# Nanobody substitutions against a DRBM domain-containing protein from Lactarius akahatsu

Target sequence: MSCPVDPVRDLNNYLQGHSRGNLTTLLSWETTQQGPPHQVMHYATAKFQGQGIGYGNGLSKGMAKAMATAEALQYLRQMYPN

Starting nanobody, numbered sequentially along the chain: QVQLVESGGGLVQAGGSLRLSCAASGSVDRIVNMGWYRQAPGKQREVVATSFENGSTNYADSVKGRFTISRDNDKNTVDLQMNNLKPEDTADYYCRAMAEDENGVTHGYWGQGTQVTVSS

Predicted structure:
């Protein structure tokens, strides 16, 4: 499986091409972090209508959110294809 | 800290049925959702069905009416009943779960996958 190049851009492209203009307002991200100060790991959940549809983690908040966004996009493409 | 183990894959004739099962074990405090993804050779992984904590379910259009997801919270299992199978359902099927640890942090987990092959 190839790695996503820019999942935030890919999600934005998907949302612009979709005739359901309000999908963007139904998405949210929650982040947390855990671990000792020198080994903090970041965790992100992408939610659609309050339900988790994507998960990511990483050494930065951005990495975690990008990974969660990539999975959420896979979900949206399958569940809301047009 | 959570392990997902799938079972039930195999070879089946078109029109047949299979039942996949996934069991979560380990440091399982609260399972937020469980579901199934699949990946056919040369294709992107796609979601098949999801069972959410609030009891709702969602299905990819390609499997609606043929597949049924069910969840047993007492056993921490999720099953996928697959009926009227078609060759295009051939793929590796992966269990996916999100679970909270005792500190309230949500983690995502994947199973190792189980192969389903549907012959014509």
């Amino acid at each position: 499986m190839s790695c996503p190049v820019d999942p935030v851009r890919d999600l934005n492209n998907y949302l612009q091409g979709h005739s359901r203009g309000n999908l963007t307002t139904l998405l949210s991200w929650e982040t947390t972090q855990q671990g000792p100060p020198h080994q903090v790991m970041h965790y992100a959940t992408a939610k659609f209508q309050g339900q988790g549809i994507g998960y990511g983690n990483g050494l930065s908040k951005g990495m975690a959110k990008a990974m969660a966004t990539a999975e959420a996009l896979q979900y949206l493409r399958q569940m809301y294809p047009n | 800290q959570v392990q997902l183990v799938e079972s039930g894959g195999g070879l089946v004739q078109a029109g047949g049925s299979l039942r996949l099962s996934c069991a979560a074990s380990g440091s399982v405090d609260r399972i937020v959702n469980m579901g199934w993804y699949r990946q056919a050779p040369g294709k992107q992984r796609e979601v098949v069905a999801t069972s959410f904590e609030n009891g709702s379910t969602n299905y990819a259009d390609s499997v609606k009416g043929r597949f049924t997801i069910s969840r047993d919270n007492d056993k921490n299992t999720v099953d996928l009943q697959m009926n009227n199978l078609k060759p295009e359902d051939t793929a590796d099927y992966y269990c996916r779960a999100m679970a909270e640890d005792e500190n309230g942090v949500t983690h995502g987990y994947w199973g190792q996958g189980t192969q389903v092959t549907v012959s014509s």

All structures and effects on binding here are computational predictions, not measurements.

## Trial 1

Problem: Binder Asn58, in CDR2, hydrogen-bonds to Tyr75 and rests against Met79, both on a target helix. Is p.Asn58Leu predicted to leave binding intact?

Solution: Yes, and to improve it. Leu58 gives up the hydrogen bond but lies against both residues. In the binder's framework, Tyr37 gains packing and a hydrogen bond with target Tyr75, and the Val47 backbone bonds to target Gln74. Leucine probably fits this largely nonpolar patch well, though the framework contacts may also contribute. This variant becomes the working design.

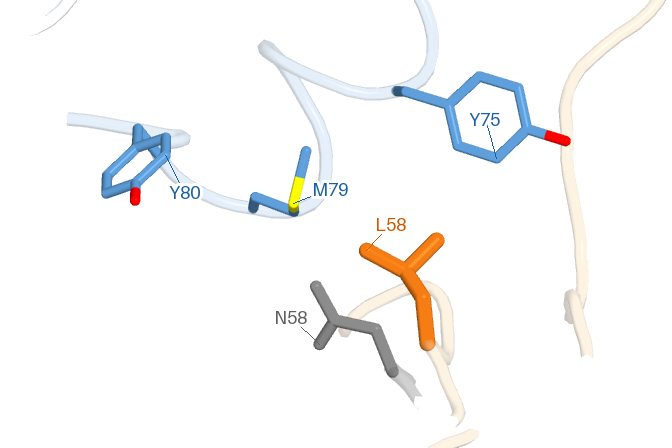
The p.Asn58Leu site with target Tyr75, Met79 and Tyr80, showing the old side chain in gray, the new in orange and the target's residues in blue. Each close-up shows one of several predicted models, with close polar atoms joined by dashes; the text follows the consensus of the predictions, so the two can differ.

## Trial 2

Problem: Binder Leu58 contacts target Tyr75 and Met79. In CDR3, Val105 contacts target Thr32 and Tyr43, and Gly108 grazes target Tyr55. State how p.Leu58Met, p.Val105Leu and p.Gly108His together alter the modelled interaction.

Solution: The interaction is diminished, and the working design stands. The binder shifts, placing Met58 against target Gln74, Tyr75 and Gln78. His108 bonds to target Thr45 and meets Tyr55, but Leu105 only brushes target Glu30. The framework contacts gained in trial 1 disappear. The shift may cost more than it brings, but no single substitution can be blamed.

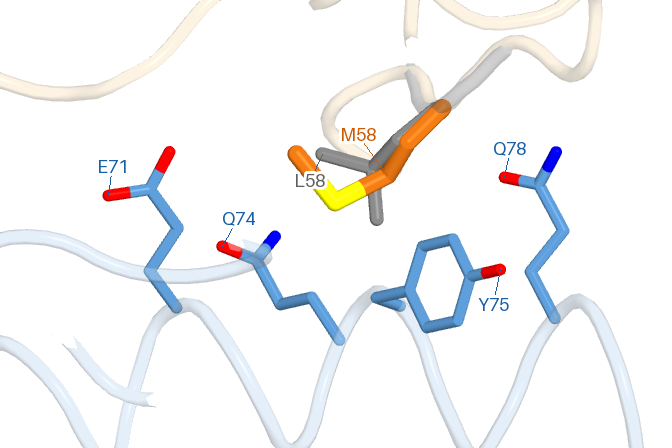
The p.Leu58Met site with target Glu71, Gln74, Tyr75 and Gln78, the old binder laid onto the new pose.

## Trial 3

Problem: Binder Phe52, in CDR2, lies against target Gln51, Ile53 and Tyr75. In CDR3, Arg96 forms a salt bridge with target Glu71, and Asn103 skims target Gln34. Could p.Phe52Thr, p.Arg96Lys and p.Asn103Thr give a tighter predicted hold?

Solution: No, a far looser one, and they are dropped. The binder can no longer be placed reliably. Threonine lacks the ring that spans target strand and helix, and lysine keeps the charge but changes the salt bridge's reach. Either could matter, but neither is tested alone.

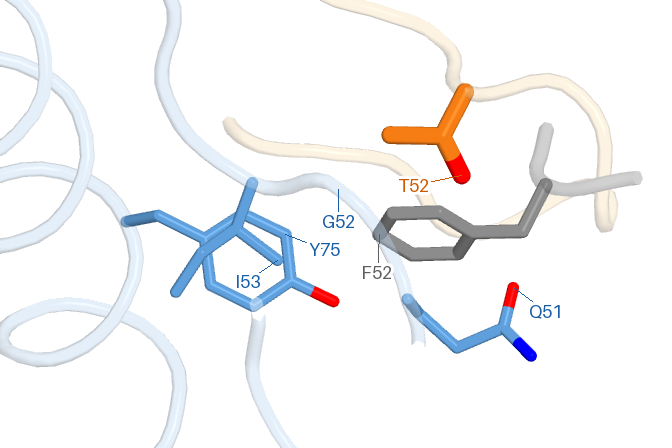
The p.Phe52Thr site with target Gln51, Gly52, Ile53 and Tyr75.

## Trial 4

Problem: Binder His107, in CDR3, rests against Tyr43 on a target strand. What does p.His107Arg do to predicted binding?

Solution: It weakens binding, so the working design keeps histidine. Arg107 hydrogen-bonds to target Gln34 and Tyr43 and lies against Tyr43 and Tyr55. These richer contacts do not explain the loss.

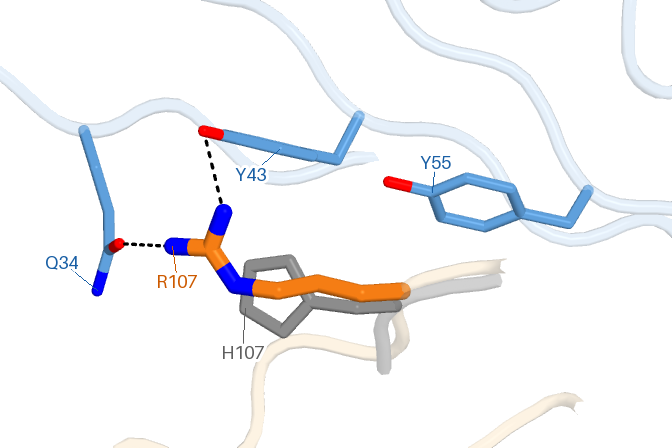
The p.His107Arg site with target Gln34, Tyr43 and Tyr55.

## Trial 5

Problem: Binder Asn33, in CDR1, hydrogen-bonds to the backbone of target Gly52. In CDR3, Met98 covers the target strand from Ile53 through Gly54 to Tyr55, and His107 meets target Tyr43. Can you tell whether p.Asn33Met, p.Met98Phe and p.His107Arg together improve or worsen predicted binding?

Solution: They improve it, and all three enter the working design. Met33 only grazes target Gly52, while Phe98 covers Gly52 through Tyr55. Arg107 bonds to target Gln34 and contacts Tyr43 and Tyr55. The binder's Val47 backbone trades target Gln74 for Gln78, its Glu53 backbone bonds to target Gln51, and its Tyr37 loses target Tyr75.

A flat ring plausibly suits a strand whose glycines leave the backbone exposed. Still, the credit belongs to the combination, especially as p.His107Arg alone is unfavorable.

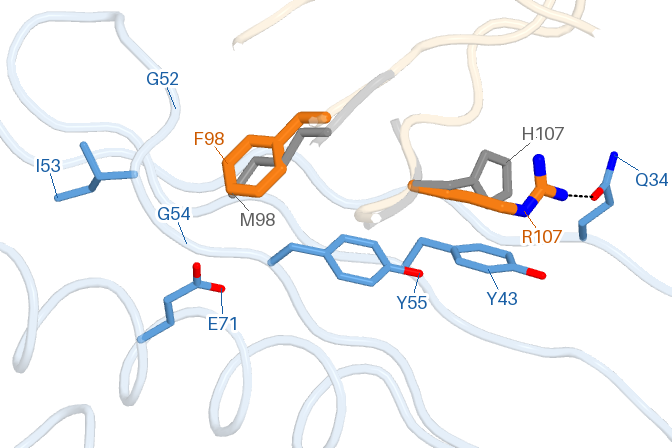
The p.Met98Phe and p.His107Arg sites with target Gln34, Tyr43, Gly52 through Tyr55, and Glu71.

## Trial 6

Problem: Binder Leu58 contacts target Tyr75 and Met79, its CDR2 neighbor Tyr59 brushes Met79, and Gly108 grazes target Tyr55. How does a variant with p.Leu58Phe, p.Tyr59Trp and p.Gly108Tyr stack up against the working design on predicted binding?

Solution: Far behind it, so the variant is set aside. No dependable bound arrangement emerges. Each substitution adds aromatic bulk, which may crowd the interface, and replacing glycine may also restrict CDR3. Their separate effects are unknown.

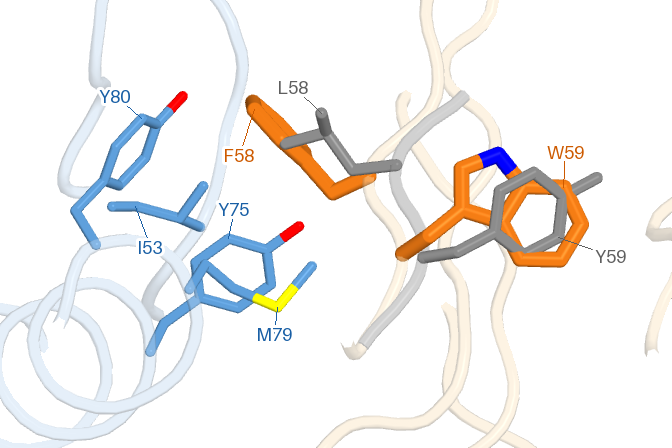
The p.Leu58Phe and p.Tyr59Trp sites with target Ile53, Tyr75, Met79 and Tyr80, the variant laid onto the earlier design's pose.

## Trial 7

Problem: Binder Thr106, in CDR3, lightly touches target Tyr43, Thr45 and Tyr55. Is p.Thr106Ala expected to leave binding intact?

Solution: No, it is expected to impair binding, and threonine stays. Ala106 keeps those faint contacts and skims target Thr32, but the bond from the binder's Glu53 backbone to target Gln51 is lost. Threonine's branched side chain may help shape the loop, since the local contacts explain little.

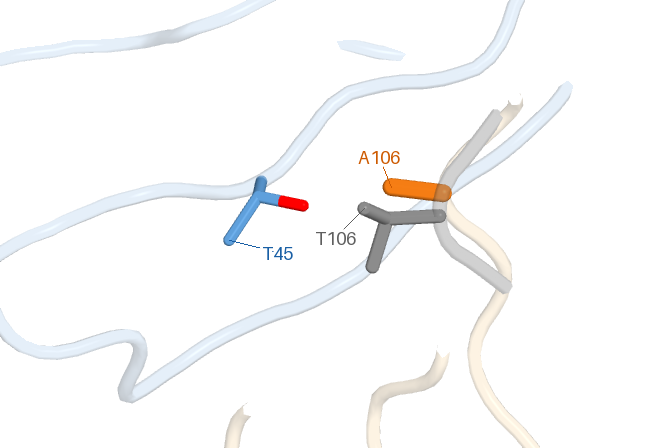
The p.Thr106Ala site with target Thr45.

## Trial 8

Problem: Binder Ala99, in CDR3, has no lasting contact with the target. State how p.Ala99Ile alters the modelled interaction.

Solution: The interaction is enhanced, and Ile99 joins the working design. It makes no consistent target contact either. Binder Arg30, in CDR1, now approaches target Lys47, a pairing of positive charges that would not ordinarily help. The contacts therefore do not explain the gain; isoleucine might steady the loop beside Phe98.

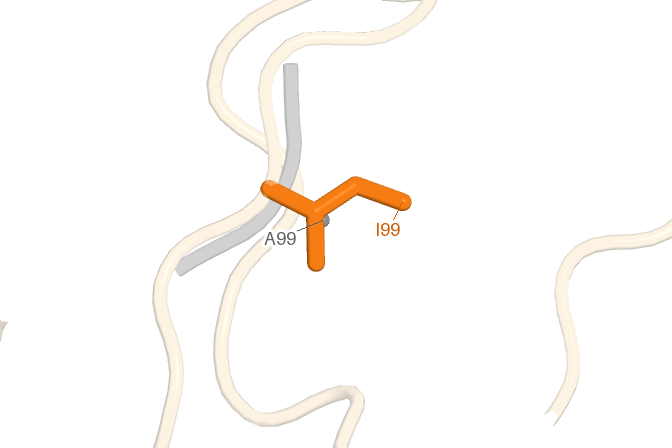
The p.Ala99Ile site, with no target residue near enough to be drawn.

## Trial 9

Problem: Binder Arg107 hydrogen-bonds to target Gln34 and lies against Tyr43 and Tyr55. Could p.Arg107Pro give a tighter predicted hold?

Solution: No, a much looser one, so arginine remains. Pro107 makes no lasting target contact, and the binder moves. Backbone bonds from binder Glu53 and Asn54 to target Gln51 vanish, and Arg30 leaves target Lys47. Proline probably cannot reach the tyrosine surface as histidine and arginine do, and its rigid backbone may distort CDR3.

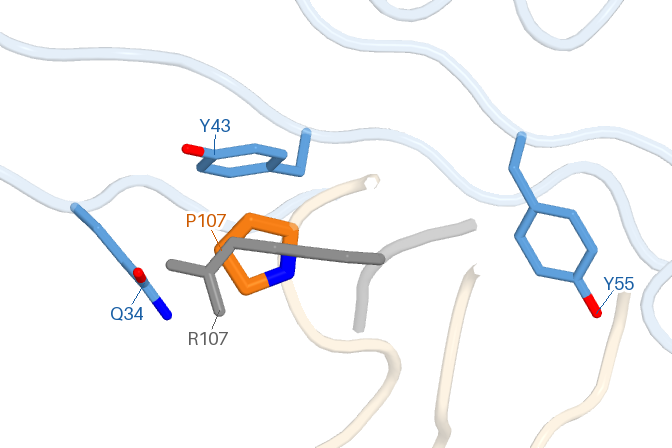
The p.Arg107Pro site with target Gln34, Tyr43 and Tyr55.

## Trial 10

Problem: In the working design, binder Leu58 now rests on target Tyr75. What does p.Leu58Glu do to predicted binding?

Solution: Nothing notable; binding holds steady, and leucine is retained. Glu58 lies against target Met79 and hydrogen-bonds to Tyr80, in the loop after the helix. That bond may offset the lost Tyr75 contact, suggesting that this position need not be strictly nonpolar.

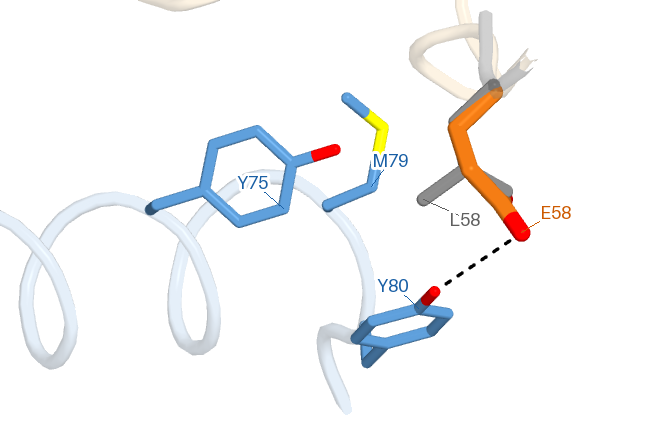
The p.Leu58Glu site with target Tyr75, Met79 and Tyr80.

## Trial 11

Problem: Binder Phe98 covers target Gly52 through Tyr55, Arg107 engages target Gln34, Tyr43 and Tyr55, and Gly108 brushes Tyr55. Can you tell whether p.Phe98Leu, p.Arg107Ala and p.Gly108Ser improve or worsen predicted binding?

Solution: They worsen it greatly and are discarded. The modelled complex is too uncertain to read contacts from. Shrinking two side chains that flank target Tyr55 probably strips away much of CDR3's grip, though a role for Ser108 cannot be excluded.

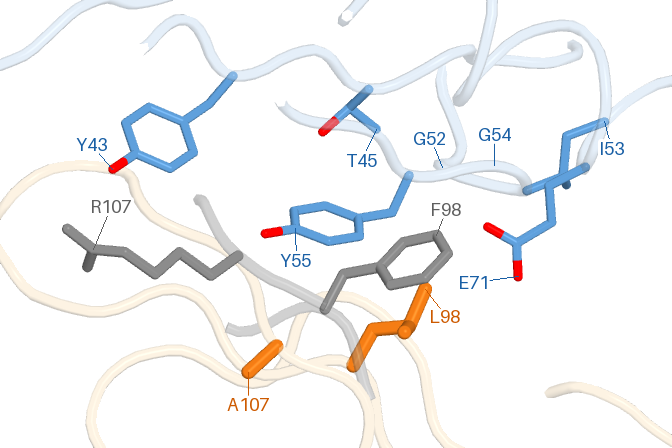
The p.Phe98Leu and p.Arg107Ala sites with target Tyr43, Thr45, Gly52 through Tyr55, and Glu71.

## Trial 12

Problem: In the binder's CDR3, Asp101 skims target Gln34, Val105 contacts Gln34 and Tyr43, and Arg107 engages both of these and Tyr55. How does a variant with p.Asp101Thr, p.Val105His and p.Arg107Ser compare with the working design on predicted binding?

Solution: It falls behind and is not kept. Thr101 has no stable target contact, His105 bonds to target Thr32 and meets Tyr43, and Ser107 retains only Tyr55. All three positions lose target Gln34, which may outweigh the new bond, but their shares cannot be separated.

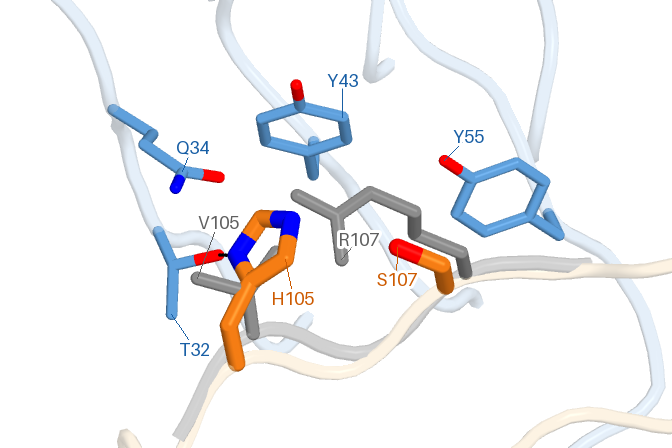
The p.Val105His and p.Arg107Ser sites with target Thr32, Gln34, Tyr43 and Tyr55.

## Trial 13

Problem: Binder Asn54, in CDR2, rests against target Gln51 and bonds to it through the backbone. Is p.Asn54Asp predicted to leave binding intact?

Solution: Yes, essentially untouched, and the working design keeps asparagine. Asp54 only grazes target Gln51, and binder Glu53 also loses its backbone bond there. Binder Ser56 gains a hydrogen bond to that same glutamine, which may compensate.

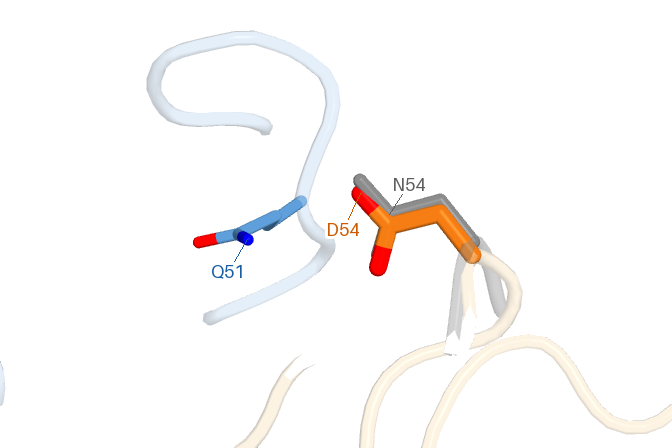
The p.Asn54Asp site with target Gln51.

## Trial 14

Problem: Binder Asn103, in CDR3, makes only glancing contact with target Gln34. State how p.Asn103Ser alters the modelled interaction.

Solution: It leaves the interaction about the same and is not adopted. Ser103 hydrogen-bonds to target Gln34, but a bond at the interface's edge may be worth little more than the bonds to water it replaces.

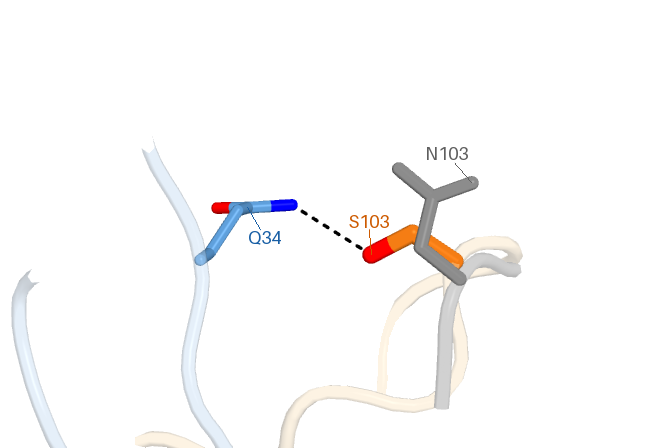
The p.Asn103Ser site with target Gln34.

## Trial 15

Problem: Binder Phe98 lies across the target strand from Gly52 to Tyr55. Could p.Phe98Ser give a tighter predicted hold?

Solution: No, a far looser one, and phenylalanine stays. The binder finds no trustworthy position on the target. Small, polar serine probably leaves bare a surface that methionine and phenylalanine both cover. This lone substitution shows how heavily the working design depends on position 98.

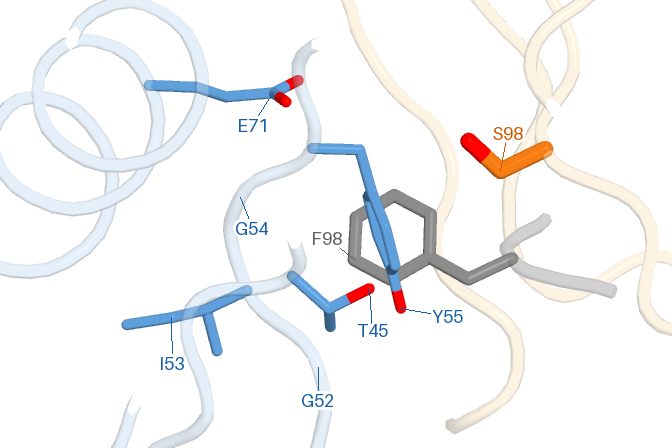
The p.Phe98Ser site with target Thr45, Gly52 through Tyr55, and Glu71.

## Trial 16

Problem: Binder Phe98 again starts against target Gly52 through Tyr55. What does p.Phe98Asp do to predicted binding?

Solution: It weakens binding severely and is dropped. Here too the binder's placement is unresolved. Aspartate is short, and burying its charge near target Glu71 could be costly. Since neutral serine also fares badly, lost nonpolar coverage is the simpler inference.

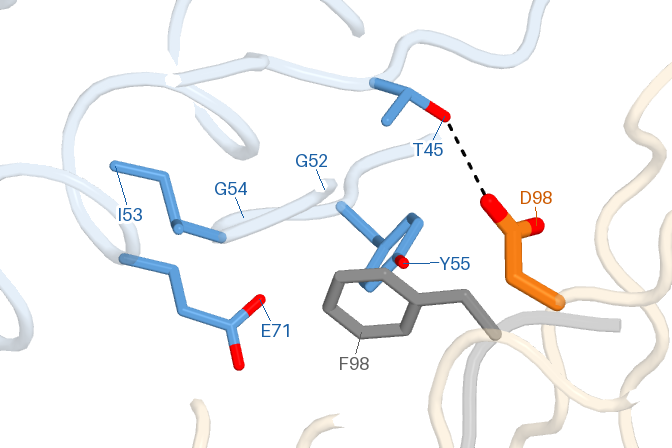
The p.Phe98Asp site with target Thr45, Gly52 through Tyr55, and Glu71.

## Trial 17

Problem: Binder Tyr59, in CDR2, just brushes target Met79. Can you tell whether p.Tyr59Asn improves or worsens predicted binding?

Solution: Neither; it looks neutral, and the working design is unchanged. Asn59 touches target Met79 just as lightly, while binder Leu58 gains contact with Met79 and Tyr80. The tyrosine ring seems to contribute little directly.

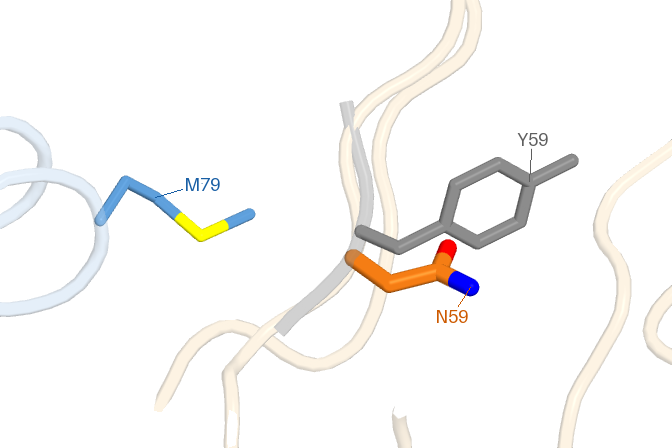
The p.Tyr59Asn site with target Met79.

## The best design

The working design from trial 8 is the best overall, carrying p.Asn33Met, p.Asn58Leu, p.Met98Phe, p.Ala99Ile and p.His107Arg. Its interface is confidently modelled, and its predicted binding is far better than the starting nanobody's.

Final sequence: QVQLVESGGGLVQAGGSLRLSCAASGSVDRIVMMGWYRQAPGKQREVVATSFENGSTLYADSVKGRFTISRDNDKNTVDLQMNNLKPEDTADYYCRAFIEDENGVTRGYWGQGTQVTVSS

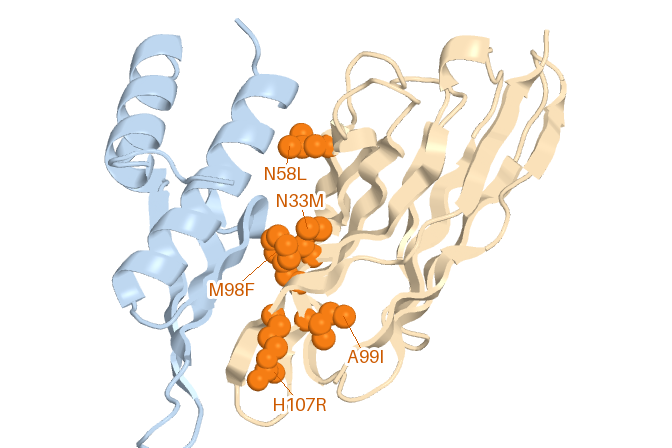
The whole final complex, with the target pale blue, the binder pale orange and side chains that differ from the start as orange spheres.

## What this target wants from a binder

On the target's strands, the predictions favor a large nonpolar side chain at binder position 98, with phenylalanine covering Gly52 through Tyr55. Binder Val105 and Arg107 engage target Gln34 and Tyr43, though arginine is favored over histidine only in the company of Met33 and Phe98. Binder Phe52 lies against target Gln51 and Ile53, while the neighboring CDR2 backbone bonds to Gln51. Branched Ile99 and Thr106 are preferred to alanine, perhaps for loop support.

On the target's helix, the predictions favor leucine at binder position 58 against Tyr75, with glutamate about equal. Binder Val47 contacts target Tyr75, Gln78 and Met79, Thr50 hydrogen-bonds to Tyr75, and Arg96 supplies a positive partner for Glu71. Binder positions 54, 59 and 103 tolerate the single polar replacements tried.

The predictions disfavor small polar or acidic residues at binder position 98 and proline at 107. They also disfavor, as combinations, aromatic bulk at 58, 59 and 108, and changes that remove Phe52 and Arg96 together. An added hydrogen bond is not enough by itself to improve predicted binding.